Q: The target is a DUF1987 domain-containing protein from Bacteroidota, possibly just one domain of it: MEPLYIEGTDESPEIILDKSAGNFEFKGKSLPEDVKAFYNPVLEWLDGYIANPNPDTVVNFRMDYFNSASAKQIMDILTCFEKVYQKGNDVLIRWHFASDDEDMEDAGASYEGIVDLPIELIAY

The starting design is a 63-residue minibinder: SREEELEYTKERYDEFSAFKDLLIERHKEHPNGKYDLEEVIEGLKKYEKTLKELEEEIKELEQ

The two are predicted to dock like this:
């Protein structure tokens, strides 16, 4: 399965999805003009990953900001990893937030209260 | 500025509204999931309280 790499911009995150390296990362800001068009390739990649996942998956979210439309797409991403977890594989979400960013901490806590996934909230 | 605060507060409102909708949708799909009904209701009450506070702040900023 070919890795997916999306270069980050001022309005869209850097995304790394690499099964063989075990590297799953979302970083930066998310306010793309067409949020569904931006995230569709990510969700398609993850649909393929669900079919034959790694035994252990660690996903890092290092978001600086995201709007409410992106919040719904991130939920769809987490749902894909939830499906991997529900198949009996190990999945851990690491949600990184700046120690002075209460909004990002609250967002991570909100996802933790909604999805059936282990989420680790990591201040930096 | 007052306009910057209004835009920020409206985005915060939209964010918490989205999380409330997500919690409701997940409970409908998975009623026996991670949290029991009482915990889901408590979460919804917290979102509703936050949304009410933000709505009041928006009204004050628009005056």
């Amino acid at each position: 399965m070919e890795p997916l790499y999306i270069e980050g911009t001022d309005e869209s995150p850097e995304i790394i999805l690499d099964k063989s390296a075990g590297n799953f990362e979302f970083k930066g800001k998310s306010l793309p003009e067409d949020v569904k068009a931006f995230y569709n390739p990510v969700l398609e990649w993850l649909d393929g990953y669900i079919a034959n996942p790694n035994p252990d998956t660690v996903v890092n979210f290092r978001m600086d900001y995201f709007n409410s439309a992106s919040a719904k797409q991130i939920m769809d991403i987490l749902t894909c990893f939830e499906k991997v977890y529900q198949k009996g594989n190990d999945v851990l979400i690491r949600w990184h937030f700046a120690s002075d960013d209460e909004d990002m901490e609250d967002a991570g806590a909100s996802y933790e209260g909604i999805v059936d996934l282990p989420i680790e909230l990591i201040a930096y | 500025s007052r306009e910057e605060e209004l835009e920020y507060t409206k985005e915060r409102y939209d964010e918490f509204s989205a999380f409330k909708d997500l919690l409701i949708e997940r409970h409908k799909e998975h009623p026996n999931g991670k949290y029991d009904l009482e915990e889901v209701i408590e979460g919804l009450k917290k979102y509703e309280k936050t949304l009410k506070e933000l709505e009041e702040e928006i009204k004050e900023l628009e005056q």

Where do they meet?

A: All structures and outcomes here are computed predictions, not assay measurements. The site is largely helical, with nonpolar target residues such as Met75, Ala107 and Ile114 alongside the acidic Glu82 and Asp103. The binder's first helix supplies most contacts, through Tyr8, Arg12, Phe19, Leu22, Leu23 and Arg26. Its loop adds Lys34 and Tyr35, and its second helix adds Tyr47. Each round makes one mutation in the template, the best design so far.

Q: What does F19W do, in the first helix?

A: It is predicted to bind worse than the starting design. Phe19 rests against the target's Ala107, Ser110 and Tyr111. Tryptophan may be too bulky there, but the variant cannot be placed reliably, so its contacts are unknown.

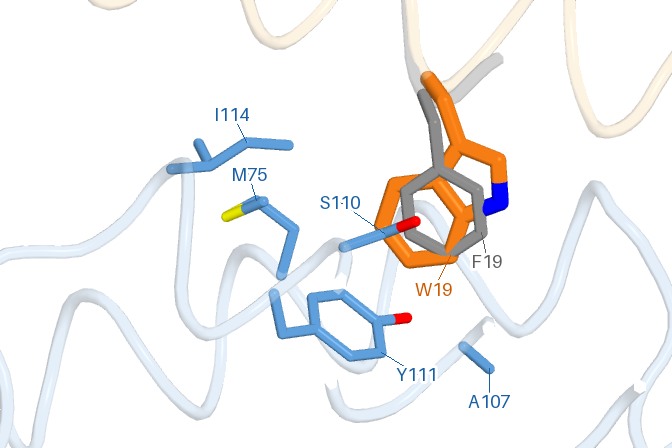
F19W is shown with the old side chain gray, the new one orange, and target residues including Ala107, Ser110 and Tyr111 blue. Dashes in these pictures mark polar contacts in a single prediction; the description keeps to bonds found in a majority of the models.

Q: And R26K, further along that helix?

A: It scores level with the template and is not kept. Lysine retains arginine's salt bridge to the target's Glu82 and its packing against Met75 and Ile114. A hydrogen bond to target Thr79 disappears, perhaps offset by new ones between the binder's loop and the target backbone.

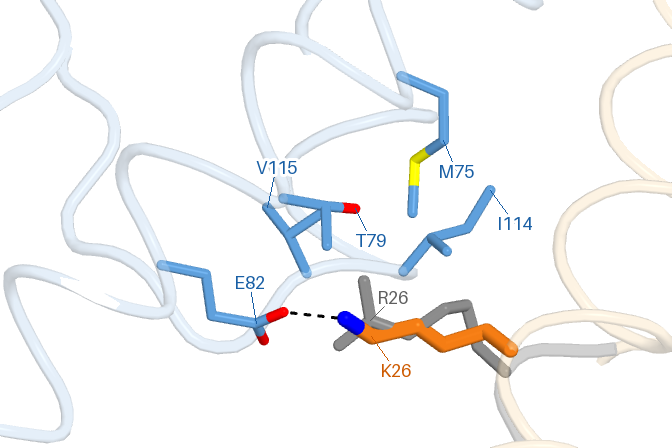
R26K is shown with target Met75, Thr79, Glu82 and Ile114.

Q: What about Y35S, in the loop?

A: Predicted binding is about the same, so the template stays. Tyr35 lies against the target's Gly113, which serine only grazes, suggesting that the ring contributes little.

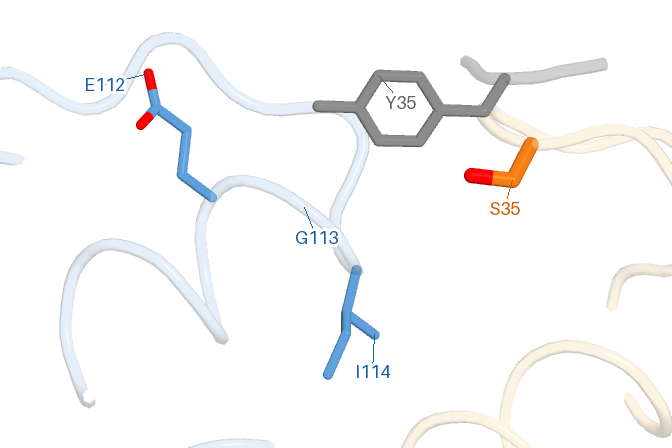
Y35S appears beside target Glu112, Gly113 and Ile114.

Q: How does E15L fare, in the first helix?

A: It is predicted to bind far better and becomes the template. Glu15 only brushes the target's Ser68, Asp103 and Ala107, whereas leucine settles against its Phe66. Binder Phe16 also gains contact with target Asp106, and binder Lys34 a hydrogen bond to the backbone of target Val115. The benefit plausibly comes from adding nonpolar packing while removing a negative charge near Asp103.

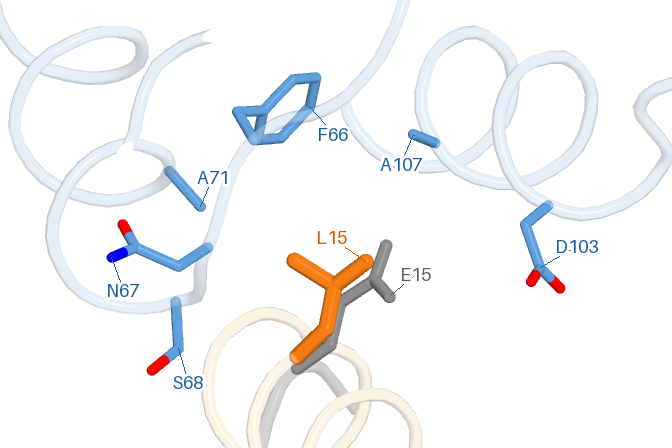
E15L is shown with target Phe66, Ser68, Asp103 and Ala107.

Q: What happens with L15S at the same position?

A: It scores below the template, so Leu15 stays. Serine loses the target's Phe66 and hardly reaches Ser68, and the contacts just gained by binder Phe16 and Lys34 vanish. A neutral side chain apparently needs nonpolar bulk to match leucine here.

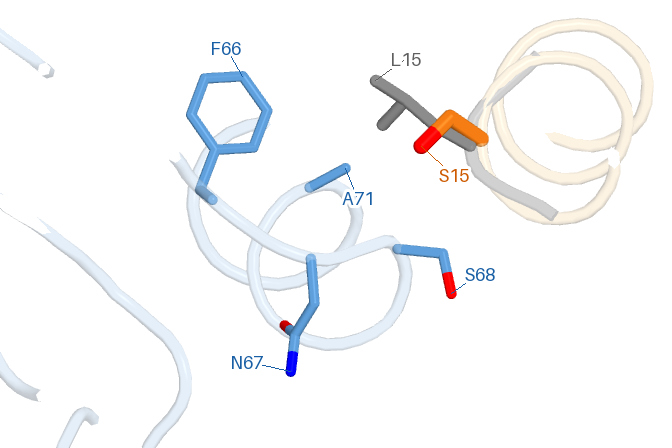
L15S appears near target Phe66 and Ser68.

Q: And F19S?

A: It is predicted to destabilize the complex greatly. No dependable structure emerges, but serine is probably too small and polar to replace the ring against the target's Ala107, Ser110 and Tyr111.

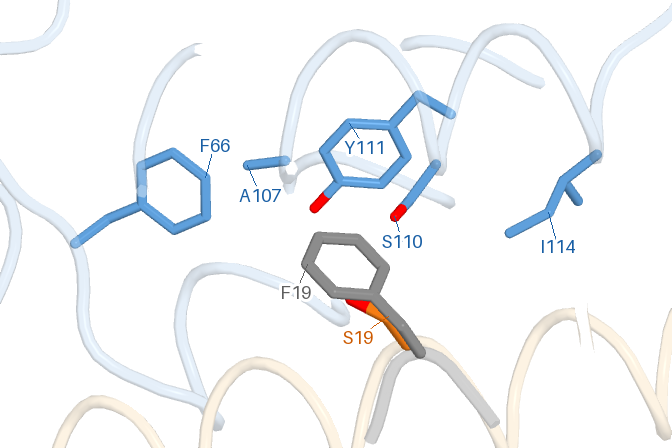
F19S is shown with target Ala107, Ser110 and Tyr111.

Q: What does a charge do there, with F19E?

A: It scores far below the template. The variant's placement is uncertain, though burying a carboxylate on the largely nonpolar patch that Phe19 covers would likely be costly.

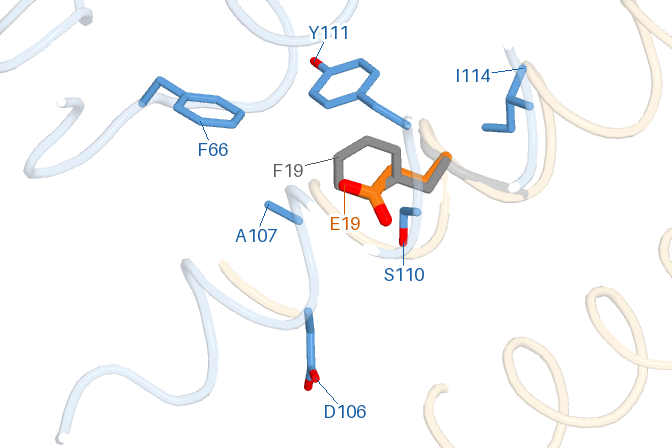
F19E is laid onto the earlier design's pose, beside target Ala107, Ser110 and Tyr111.

Q: How about L23P, one helical turn along?

A: It is predicted to bind far worse. Proline touches the target's Ile114 as leucine does, and binder Leu22 and Tyr35 even gain contact with that residue, although binder Phe16 loses target Asp106. The contacts hardly explain the drop. Proline lacks a backbone amide hydrogen and probably strains the helix.

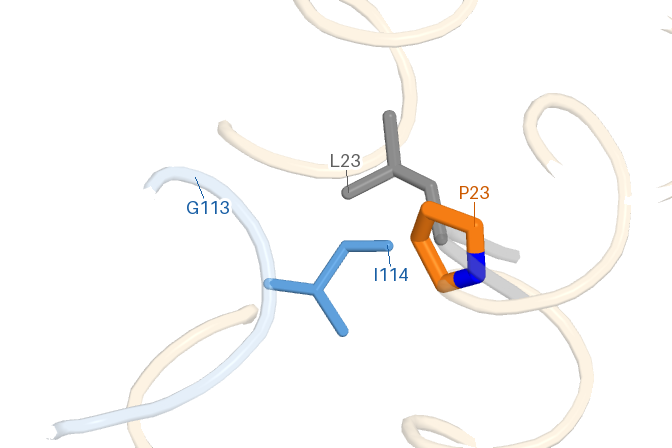
L23P appears beside target Gly113 and Ile114.

Q: What comes of R12A, earlier in that helix?

A: It scores about even with the template, which is retained. Arg12 packs against the target's Asp103 and forms a salt bridge with it, while alanine merely skims target Lys72. The bridge seems dispensable, but the binder also sits differently, which clouds the comparison.

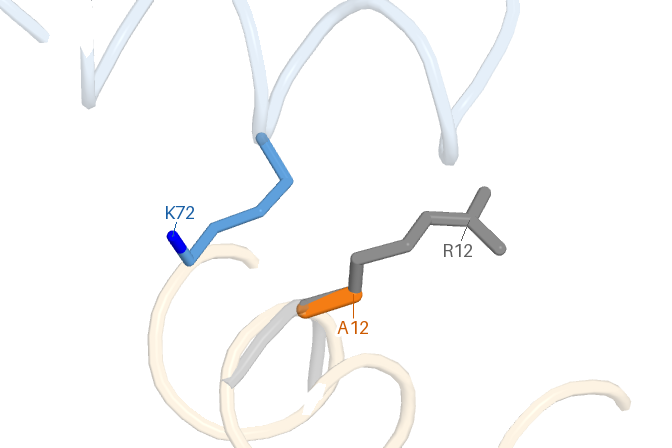
R12A is shown near target Lys72, with the old binder laid onto the new pose.

Q: And R26P?

A: It is predicted to destabilize the complex severely. Arginine's salt bridge to the target's Glu82 and its packing against Ile114 are gone, and proline makes no lasting contact. Binder Tyr35 also loses target Gly113. Distortion of the helix may add to the cost.

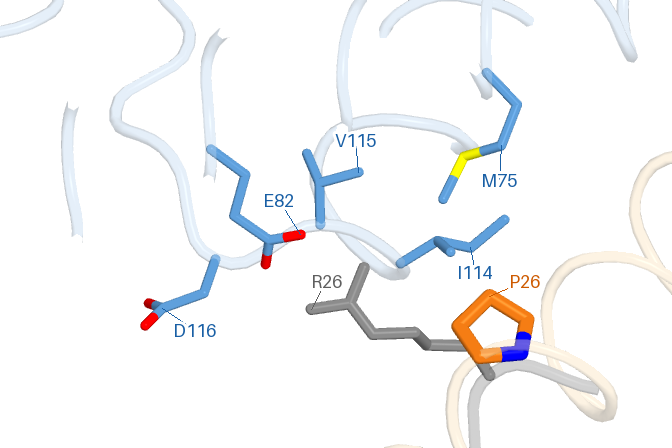
R26P is shown with target Met75, Glu82 and Ile114.

Q: What does F19T give?

A: It scores far below the template, with no trustworthy placement. Threonine is short and branches next to the backbone, so it presumably covers the target's Ala107, Ser110 and Tyr111 poorly and suits the helix less than phenylalanine does.

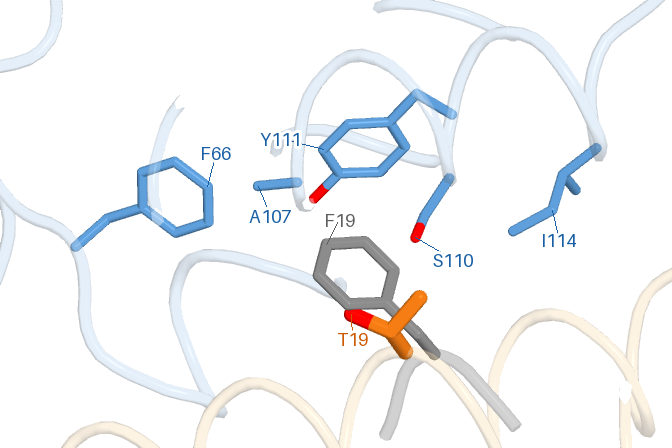
F19T appears with target Ala107, Ser110 and Tyr111.

Q: How does L22M do, also in the first helix?

A: It is predicted to stabilize the complex and joins Leu15 in the template. Leu22 contacts only the target's Met75, while methionine reaches Ala71 and Lys72 as well. Its longer, flexible side chain probably fits along more of that target helix.

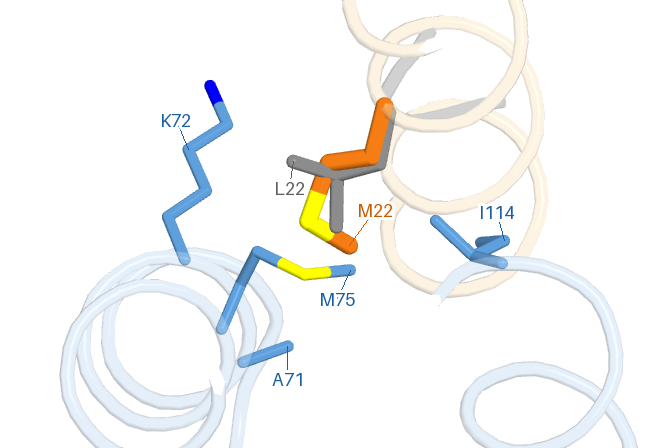
L22M is shown with target Ala71, Lys72 and Met75.

Q: And Y35L, back in the loop?

A: Predicted binding is essentially unchanged, and Tyr35 stays. Like serine, leucine keeps only a trace of tyrosine's contact with the target's Gly113, again suggesting a tolerant position.

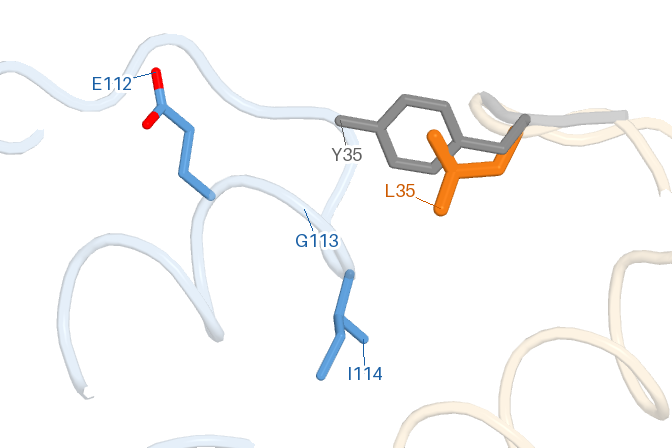
Y35L appears beside target Glu112, Gly113 and Ile114.

Q: What does F19E do now that Met22 is present?

A: It is again predicted to bind far worse, and again cannot be positioned with confidence. Met22 apparently does not make up for losing the ring against the target's Ala107, Ser110 and Tyr111.

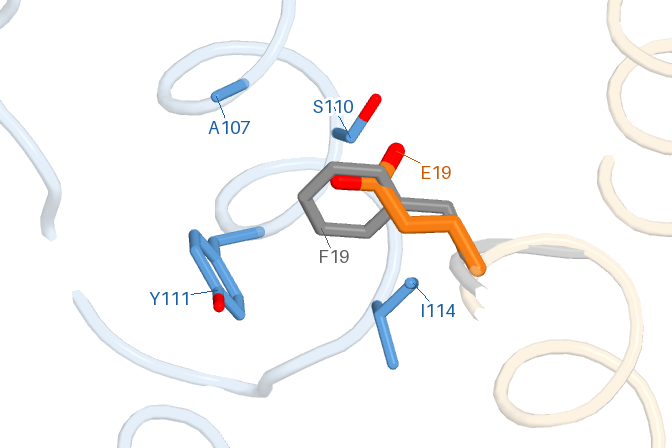
F19E is overlaid on the earlier design's pose, with target Ala107, Ser110, Tyr111 and Ile114.

Q: What about F19M?

A: It scores below the template. Methionine meets the same target residues as phenylalanine, Ala107, Ser110 and Tyr111, so the contacts alone do not explain this. A flat, rigid ring may fill the space more snugly than a flexible chain.

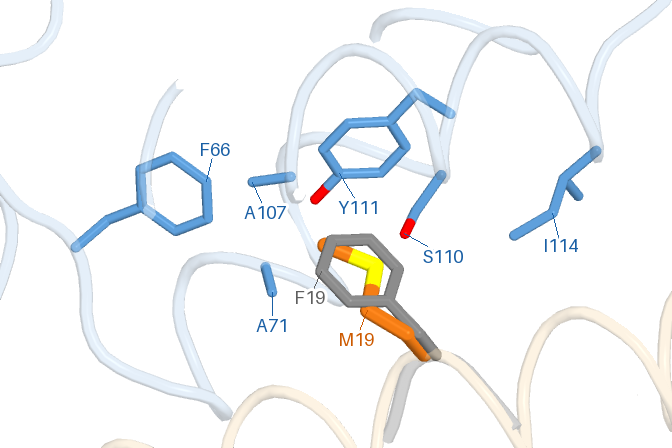
F19M is shown with target Ala107, Ser110 and Tyr111.

Q: How does R26H turn out?

A: It is predicted to bind far better and becomes the template. Arg26 offers a salt bridge to the target's Glu82 and packing against Ile114. Histidine nestles among target Met75, Glu82, Ile114 and Val115, hydrogen bonding to Glu82 and the Ile114 backbone. Its compact ring seems to combine packing and polar bonding as the longer arginine and lysine do not.

Other contacts shift too. Binder Lys34 trades hydrogen bonds with target Glu112 and Val115 for ones with Asp116 and Leu117. Binder Ala18 gains target Lys72, while binder Phe16 loses target Asp106.

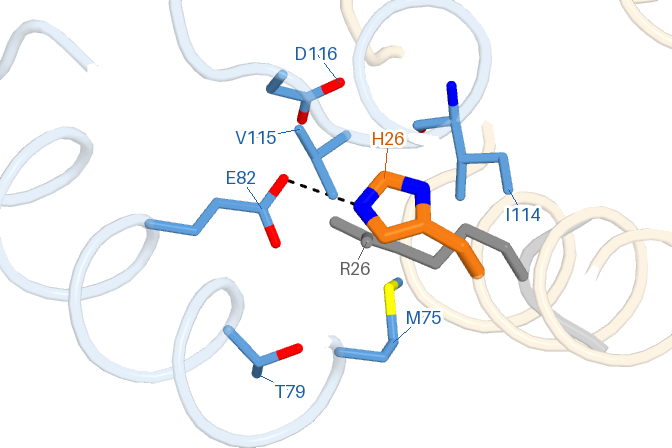
R26H appears among target Met75, Glu82, Ile114 and Val115.

Q: What does E55Q do, in the second helix?

A: It scores on a par with the template and is not carried forward. Neither glutamate nor glutamine holds any contact with the target, which probably explains why.

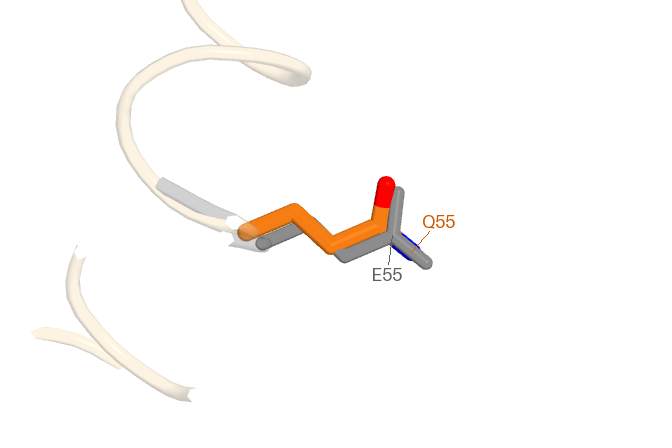
E55Q is shown with no target residue close enough to draw.

Q: And E53A, in the same helix?

A: It is predicted to bind about as well, and the template stands. Neither the old nor the new side chain engages the target consistently, so there seems little to gain or lose.

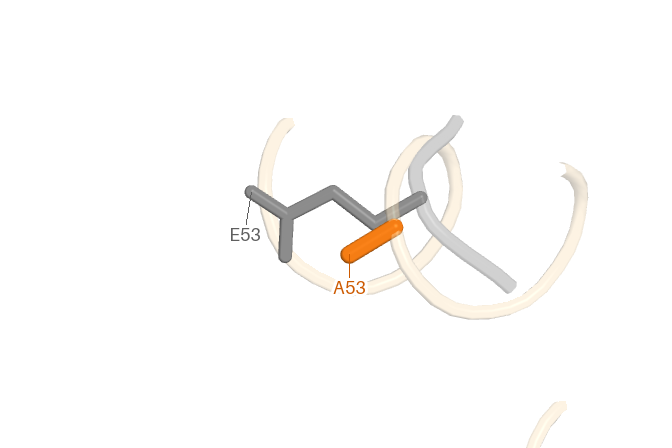
E53A is shown without target residues, as none lies close enough.

Q: Which design is best overall?

A: The one carrying E15L, L22M and R26H, which has a confidently modelled interface and is predicted to bind far better than the start: SREEELEYTKERYDLFSAFKDMLIEHHKEHPNGKYDLEEVIEGLKKYEKTLKELEEEIKELEQ

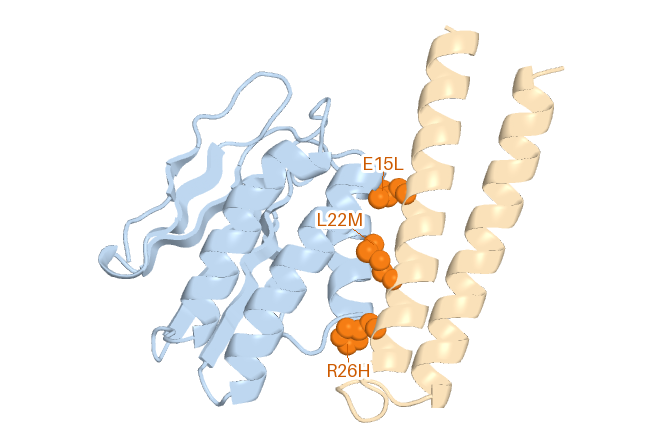
The final complex is shown with the target pale blue, the binder pale orange and the mutated side chains as orange spheres.

Q: So what does this target want from a binder?

A: The predictions favor an unbroken first helix with a mostly nonpolar face. Binder position 15 prefers leucine to glutamate or serine, and position 19 prefers phenylalanine, over the target's Ala107, Ser110 and Tyr111, to every replacement tried. Position 22 favors methionine near target Met75, and position 26 favors histidine, bonding to target Glu82 and the Ile114 backbone. Exact partners can shift: in the final model, Leu15 lies against target Ser68, and Met22 keeps only target Met75.

The predictions argue against proline at binder positions 23 and 26, and against small polar or acidic residues at 19, where even tryptophan and methionine fall short. The mutations tried at 12, 35, 53 and 55 make little difference to predicted binding.